The target is cytokinin riboside 5'-monophosphate phosphoribohydrolase from Rhodospirillales.

Target sequence: MNINYLCVFCGASQGNNSVFRAAAVSLGSELAKNQIQLIYGGGSSGLMGFLANSVLESGGKVTGVIPQHLKDRELSHRGLTKLEVVDNMHQRKERMFELADGIVVLPGGVGTLEESLEIITWKQLGLHKKPIIFLNIMGYWEDFYNLIKGTVEQGFASEQTQNLYISIDTPDRLIPTLENL

Starting minibinder: NRRRTRRRQIRRLIKNIEYVLELIVSRLEKKIKKAGGNGKDKEKLRQRIENVKEIYQEIIRDLKEEDEREEEDDQ

Predicted complex (target, then binder):
Amino acid sequence: MNINYLCVFCGASQGNNSVFRAAAVSLGSELAKNQIQLIYGGGSSGLMGFLANSVLESGGKVTGVIPQHLKDRELSHRGLTKLEVVDNMHQRKERMFELADGIVVLPGGVGTLEESLEIITWKQLGLHKKPIIFLNIMGYWEDFYNLIKGTVEQGFASEQTQNLYISIDTPDRLIPTLENL
Amino acid sequence: NRRRTRRRQIRRLIKNIEYVLELIVSRLEKKIKKAGGNGKDKEKLRQRIENVKEIYQEIIRDLKEEDEREEEDDQ
């Protein structure tokens, strides 16, 4: 599979552990090193900022997608390769997905969870075949995996639901994982 | 053992960040060489190097502290 663009979902904050920042920086360098362009939400704070800055400082390209109302609040990153402005949050997610060949999920809050579940649902419905890779730094995503497992155990989801995404523990596992698809 | 796996992940991240810092600094130093005689441009690039070093070295220090904390909990 040929991957030229990866969309990354991540927190607008940096969290309470330096491993999250380290993962964002390392992921950004992996993308730039392998000539994979970053697609992301266009913000400058938290893990978004560390990720985008790492790609740019490593010589890579970054496209941000930000809704007009967040751009009006001056929340956009000001140094991106490209910034696309859309009308609302739904268009933001749709456009980010359209631009990407696959999705990587860094730690984040409810917004990251919402974005992730939507893409998983679309894949379950057969609307796309793009890889979805969770970066499970220090086990951050284990509670999410257990929640999905619970829906299978209680009969609300099929066993195949857990196969819609892939878990990796560190950013350097990303490229080998993509190559093995 | 989960604690040993965590320490291996932290050490791997440290090595990764150290490598990333080295690559970024090397790239910026090459830009300084290519800037020619424009002193303002060279000074801006030197400031970028110092800023990147400060940020990434802070991340490395915090990761080393996390690794040390995991070692102490082993006892």
């Amino acid at each position: 599979m040929n991957i030229n663009y990866l969309c990354v979902f991540c927190g607008a904050s940096q969290g309470n552990n330096s491993v999250f920042r380290a993962a964002a920086v390392s992921l950004g360098s992996e993308l730039a090193k392998n000539q994979i362009q970053l697609i992301y939400g266009g913000g400058s704070s938290g893990l978004m900022g560390f990720l985008a800055n790492s790609v740019l400082e490593s010589g890579g390209k970054v496209t941000g997608v930000i809704p007009q109302h967040l751009k009006d609040r001056e929340l956009s990153h000001r140094g991106l390769t490209k910034l696309e402005v859309v009308d609302n949050m739904h268009q933001r997610k749709e456009r980010m997905f359209e631009l990407a060949d696959g999705i990587v999920v860094l730690p984040g809050g409810v917004g990251t969870l919402e974005e992730s579940l939507e893409i998983i649902t679309w894949k379950q419905l057969g609307l796309h075949k793009k890889p979805i890779i969770f970066l499970n730094i220090m086990g951050y995503w284990e509670d999410f995996y257990n929640l999905i497992k619970g829906t299978v155990e209680q009969g609300f989801a099929s066993e195949q639901t857990q196969n819609l995404y892939i878990s990796i523990d560190t950013p350097d596992r990303l490229i080998p994982t993509l190559e093995n698809l | 053992n989960r604690r040993r796996t965590r320490r291996r992940q932290i050490r791997r991240l440290i090595k990764n960040i150290e490598y990333v810092l080295e690559l970024i600094v090397s790239r910026l130093e090459k830009k300084i060489k290519k800037a020619g005689g424009n002193g303002k441009d060279k000074e801006k690039l030197r400031q970028r190097i110092e800023n990147v070093k400060e940020i990434y070295q802070e991340i490395i220090r915090d990761l080393k502290e996390e690794d040390e904390r995991e070692e102490e909990d082993d006892q």

All structures and binding effects here are computed, and only experiments could confirm them.

What happens when the binder takes Q9V and E70R? The mutant comes out ahead in the prediction and becomes the current lead. On the binder's first helix, Q9 rests against the target's T170, while V9 also reaches M138, a plausible hydrophobic gain. R70, on the second helix, only grazes M138, though neither swap is tested alone.

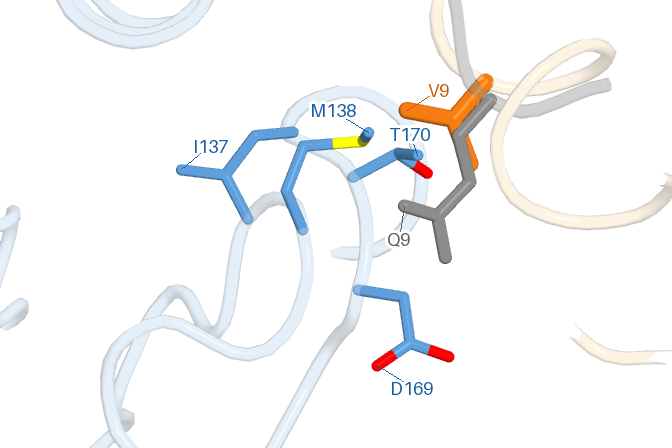
Q9V beside the target's I137, M138, D169 and T170, with the old side chain gray, the new one orange and target residues blue. Dashes in these pictures mark polar contacts in a single prediction; only those that persist from model to model count as bonds in the text.

How do R6Y and L63E fare? The modelled interaction gets much weaker, so both are dropped. Y6 keeps the arginine's contacts with the target's M138, but E63 gives up the leucine's packing against the target's S18, V19 and A22. A charge probably suits that largely nonpolar patch poorly.

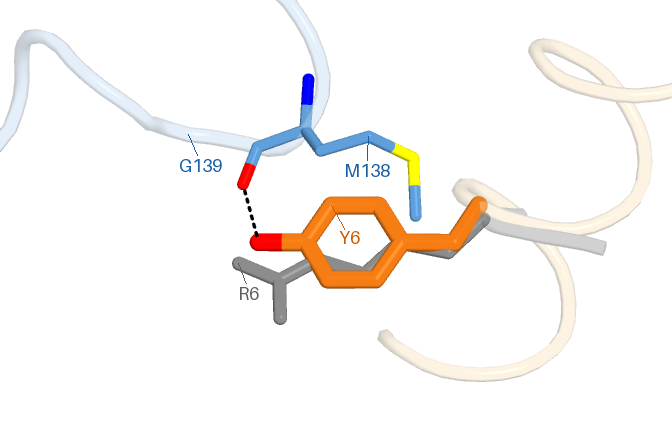
R6Y near the target's M138 and G139.

What about R6E, I24V, L28Y and V52T together? This mutant outperforms the current lead in silico and replaces it. E6 still lies against the target's M138 but loses a backbone hydrogen bond. Positions 24, 28 and 52 stay near the target's E57, which trades a salt bridge with binder R48 for a hydrogen bond with Y56. No single swap can take the credit.

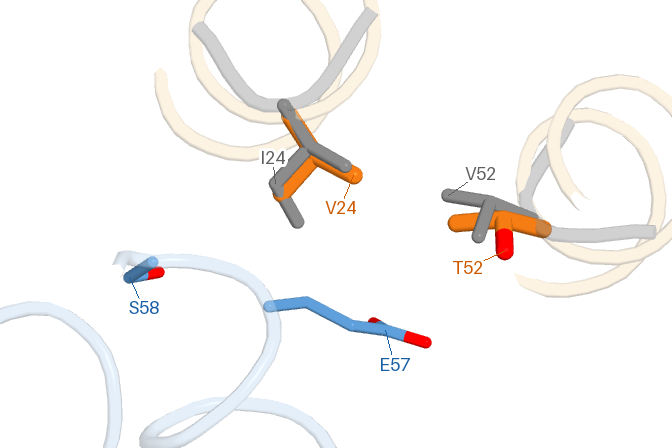
I24V and V52T with the target's E57 and S58.

Where do L13R, V24L, Y56I and L63Y leave the design? It falls far behind in the prediction and is set aside. No reliable binding arrangement emerges, so the new contacts are unknown. One suspect is the charge replacing L13, which sits among the target's nonpolar V19, A22, I137 and P171.

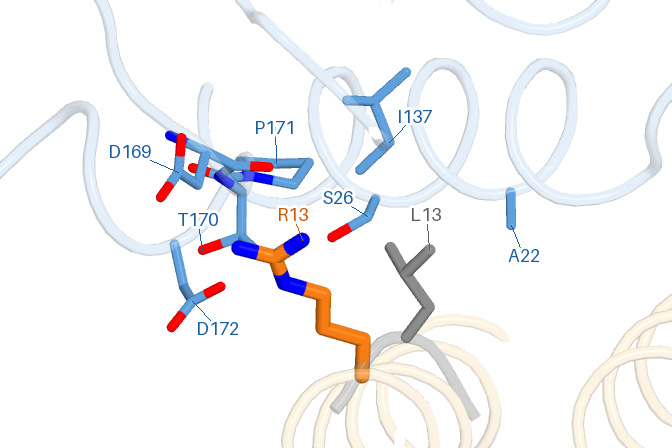
L13R, laid onto the earlier design's pose, with the target's A22, I137, P171 and neighbours.

What follows from Y19F, L23V and R70K? The prediction hardly moves, and the current lead stays. The binder loses a glancing touch on the target's K33 from position 19 and packing on its S58 from position 23, suggesting both are dispensable. K70 skims the target's M138 as arginine does.

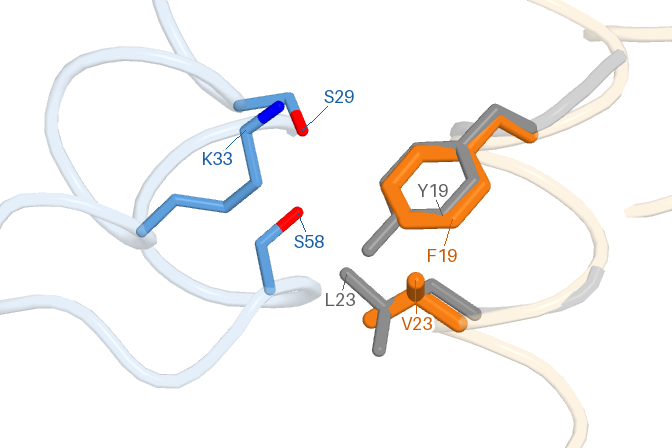
L23V and Y19F near the target's S29, K33 and S58.

How does the pair L13F and N16S compare? It draws level in silico and is not kept. F13 retains the leucine's contacts and adds the target's A23 and T170, so the pocket seems to accept a ring without rewarding it. S16 preserves the hydrogen bond to the target's S26.

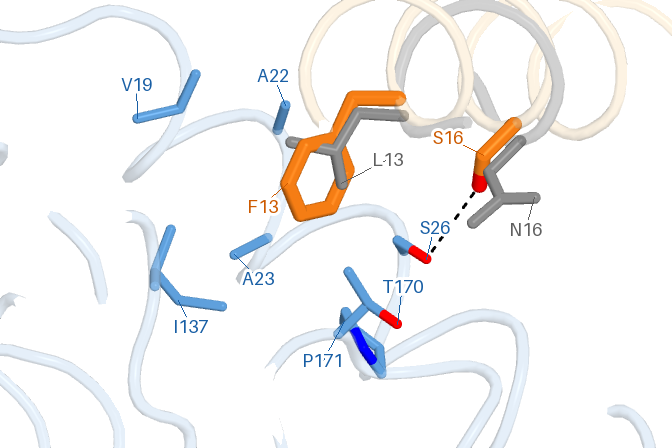
L13F and N16S among the target's V19, A22, A23, S26, I137, T170 and P171.

What do R12I, E58K and E72R do? The modelled interaction gets stronger, making this mutant the current lead. I12 packs on the target's T170, giving up the arginine's hydrogen bond there and its salt bridge to D172, while binder V9 now reaches the target's I137. K58 and R72 make no lasting contact. Better nonpolar packing may be responsible, although the swaps also shift the binder's net charge.

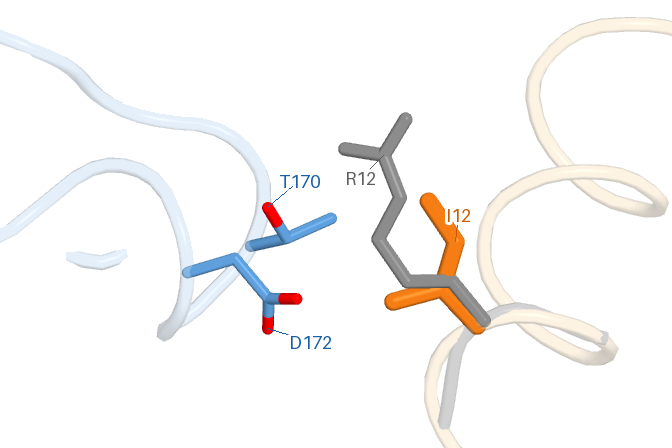
R12I beside the target's T170 and D172.

What is the effect of D62E with E66M? Predicted binding is about the same, and neither is adopted. The longer E62 exchanges a hydrogen bond to the target's S18 for a salt bridge with R21. M66 adds packing on the target's N17 and V19, with no evident net benefit.

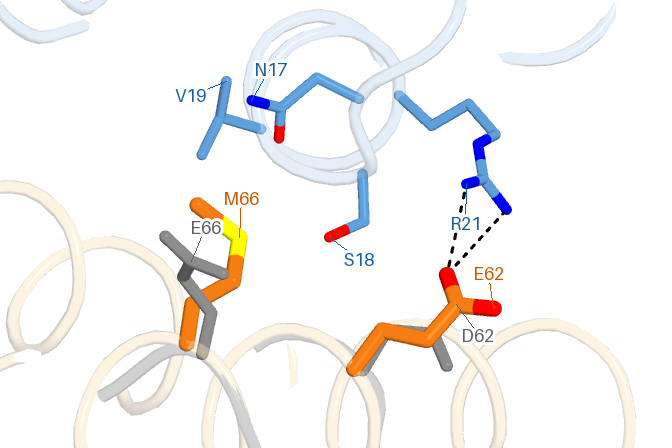
D62E and E66M with the target's N17, S18, V19 and R21.

Suppose the swaps are V20A, I55E and D62E? The result is a computed tie, leaving the current lead in place. V20 lies against the target's V25 and S29, whereas the shorter A20 just brushes S29. E55 still packs on the target's F50, perhaps through its methylene groups, and E62 again pairs with R21.

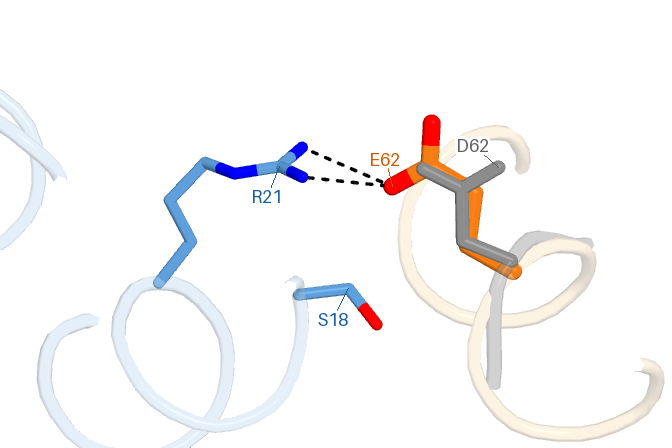
D62E by the target's S18 and R21.

And I55E and D62E by themselves? They too match the current lead in silico and are left out. The packing on the target's F50 and the salt bridge to R21 recur. With the preceding mutant, this suggests that valine versus alanine at binder position 20 matters little.

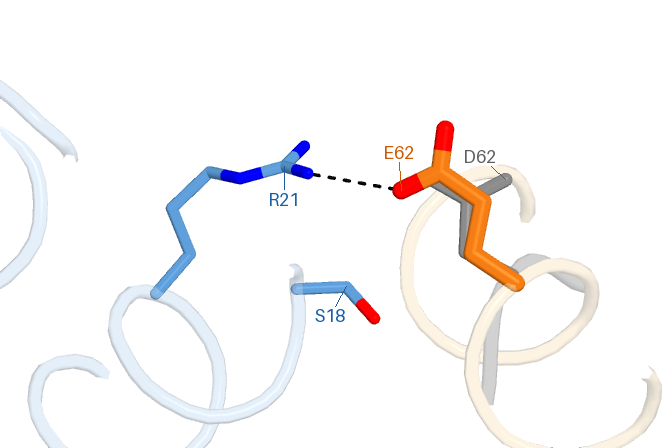
D62E with the target's S18 and R21.

How do E6Q and L13M perform? The modelled interaction holds steady, so nothing is carried forward. Q6 rests on the target's M138 as glutamate does, implying the charge is unnecessary. Flexible, hydrophobic M13 trades the target's V19 for A23 and keeps A22, I137 and P171.

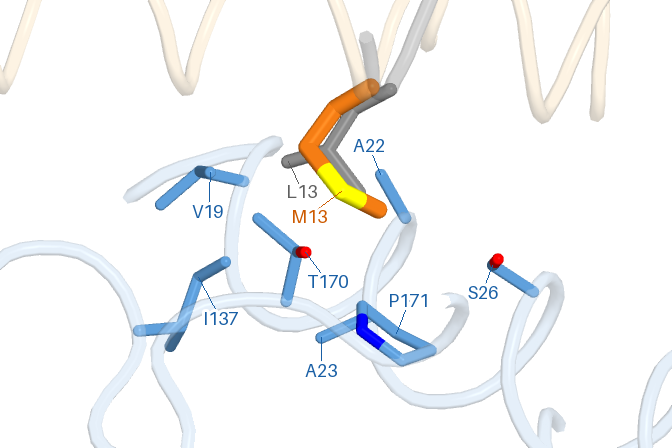
L13M amid the target's V19, A22, A23, S26, I137, T170 and P171.

What comes of combining E6Q, V20A, V24I and I55E? The mutant is neither ahead nor behind in the prediction and is passed over. Q6 and E55 keep their target partners, M138 and F50, while A20 again loses packing. I24 meets the target's E57 as valine does, so either branched residue seems to serve.

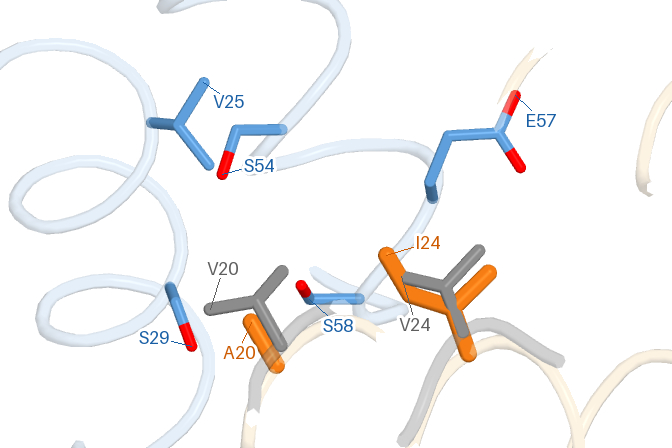
V20A and V24I near the target's V25, S29, S54, E57 and S58.

What happens with I17L and Y56Q? There is no real change in silico, and the current lead remains. L17 covers the target's A22, V25 and S26 just as isoleucine does. Q56 largely lets go of the target's V25 and E57, but binder Y28 gains a hydrogen bond to E57, possibly compensating.

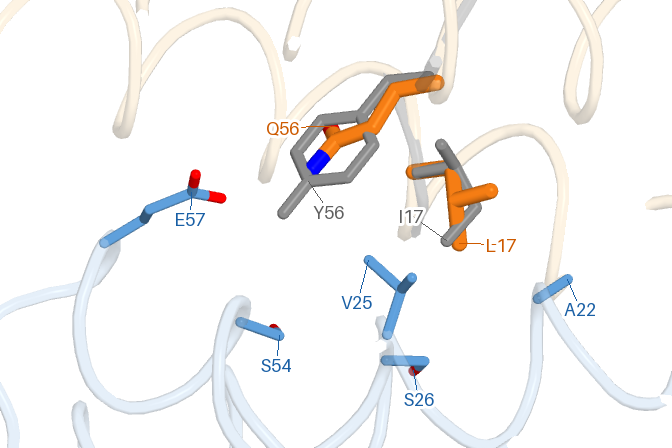
I17L and Y56Q with the target's A22, V25, S26, S54 and E57.

How about V20A with D73L? Predicted binding stays level, and both are discarded. A20 once more keeps only a light touch on the target's S29. Position 73, near the binder's end, has no stable target contact as either aspartate or leucine.

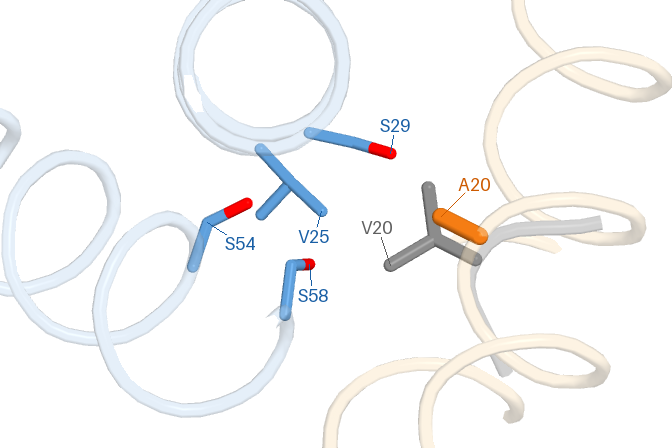
V20A near the target's V25, S29, S54 and S58.

Where do I17A and Y56P land? The mutant underperforms badly in silico and is not retained. A17 loses the target's A22, V25 and S26, and P56 loses V25 and E57. Since glutamine is tolerated at 56, the likelier causes are a gap left at 17, proline disrupting the second helix, or both.

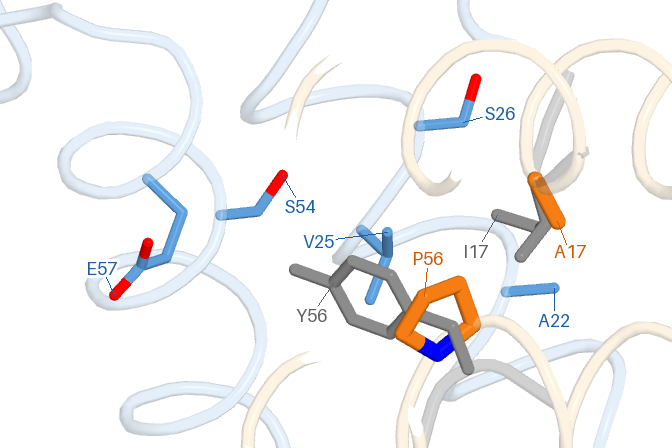
I17A and Y56P by the target's A22, V25, S26, S54 and E57.

What results from R8F, V9L, L13M and L63V? The modelled interaction weakens sharply, and the current lead stands. F8 forfeits a salt bridge to the target's D169. L9 meets the target's D169 and T170 but leaves I137 and M138, M13 also slips off I137, and V63 holds S18 but loses V19. Methionine is tolerated at 13 in another mutant, which points toward the other swaps or their combination.

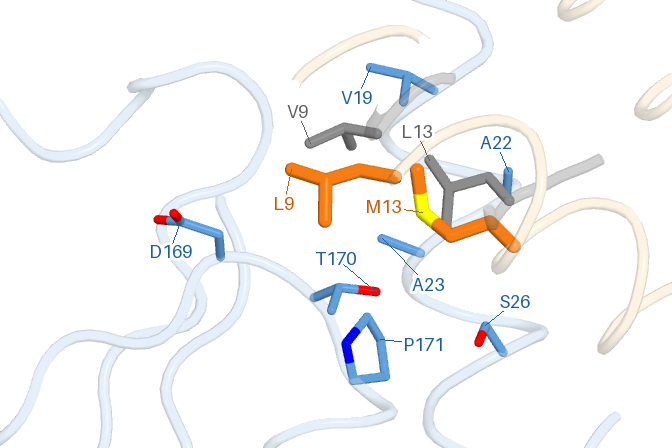
L13M and V9L with the target's V19, A22, A23, S26, D169, T170 and P171.

How does V24A with R70Y turn out? It comes out behind in the prediction and is dropped. A24 still touches the target's E57 and Y70 still grazes M138, so their own contacts do not explain the decline. Nearby, binder T52 loses its hydrogen bond to E57, but that also happens in a mutant that ties.

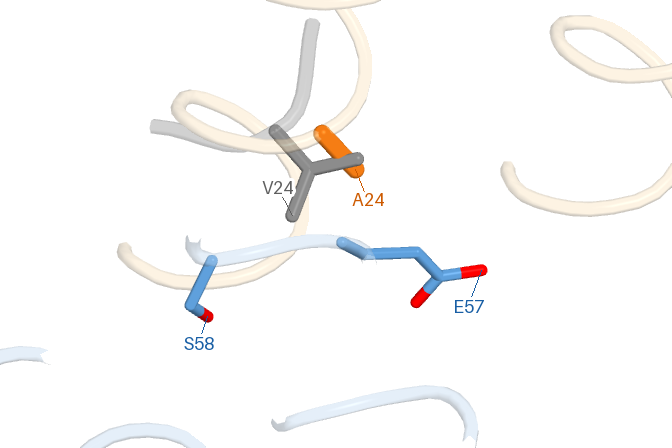
V24A beside the target's E57 and S58.

What do I10V, L23K and E54A bring? The computed outcome is essentially unchanged, so they are not kept. V10 still packs on the target's M138, K23 loses the leucine's contact with the target's S58, and position 54 has no steady target partner either way.

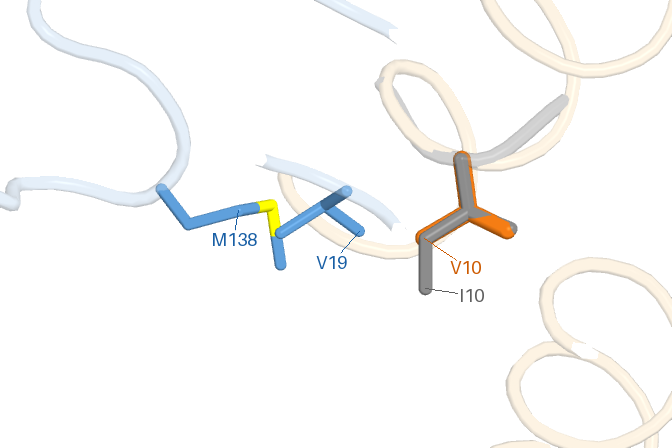
I10V with the target's V19 and M138.

The best design overall is the current lead, carrying R6E, Q9V, R12I, I24V, L28Y, V52T, E58K, E70R and E72R. It comes out far ahead of the start in the prediction, with a confidently modelled interface.

Final minibinder: NRRRTERRVIRILIKNIEYVLELVVSRYEKKIKKAGGNGKDKEKLRQRIENTKEIYQKIIRDLKEEDERRERDDQ

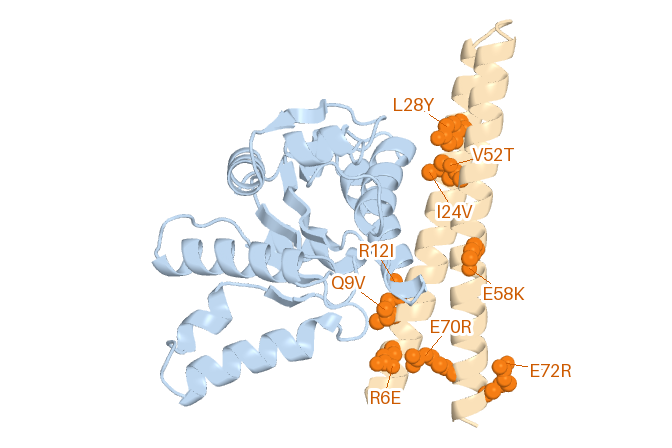
The whole final complex, with the target pale blue, the binder pale orange and side chains that differ from the start as orange spheres.

The predictions favor a hydrophobic stripe along the binder's first helix. Valine at 9, isoleucine or valine at 10 and isoleucine at 12 cover the target's I137, M138 and T170. Position 13 suits leucine, methionine or phenylalanine against the target's A22 and P171, and 17 suits isoleucine or leucine over A22, V25 and S26. Valine or isoleucine fits at 24, beside the target's E57. On the second helix, I59 lies against the target's R21, A22 and F50, and L63 against S18 and V19.

Around this core, the predictions favor keeping polar partners: binder R8 for the target's D169, asparagine or serine at 16 for S26, hydrogen-bond donors such as T52 and Y56 for E57, and an acidic residue at 62 for S18 or R21. Binder positions 19, 20, 23 and 55 appear forgiving. The changes to avoid, all inferred from mutants with several swaps, are replacing L63, putting a charge at 13, shrinking 17 or 24 to alanine, placing proline in the second helix, and changing R8 and V9 together.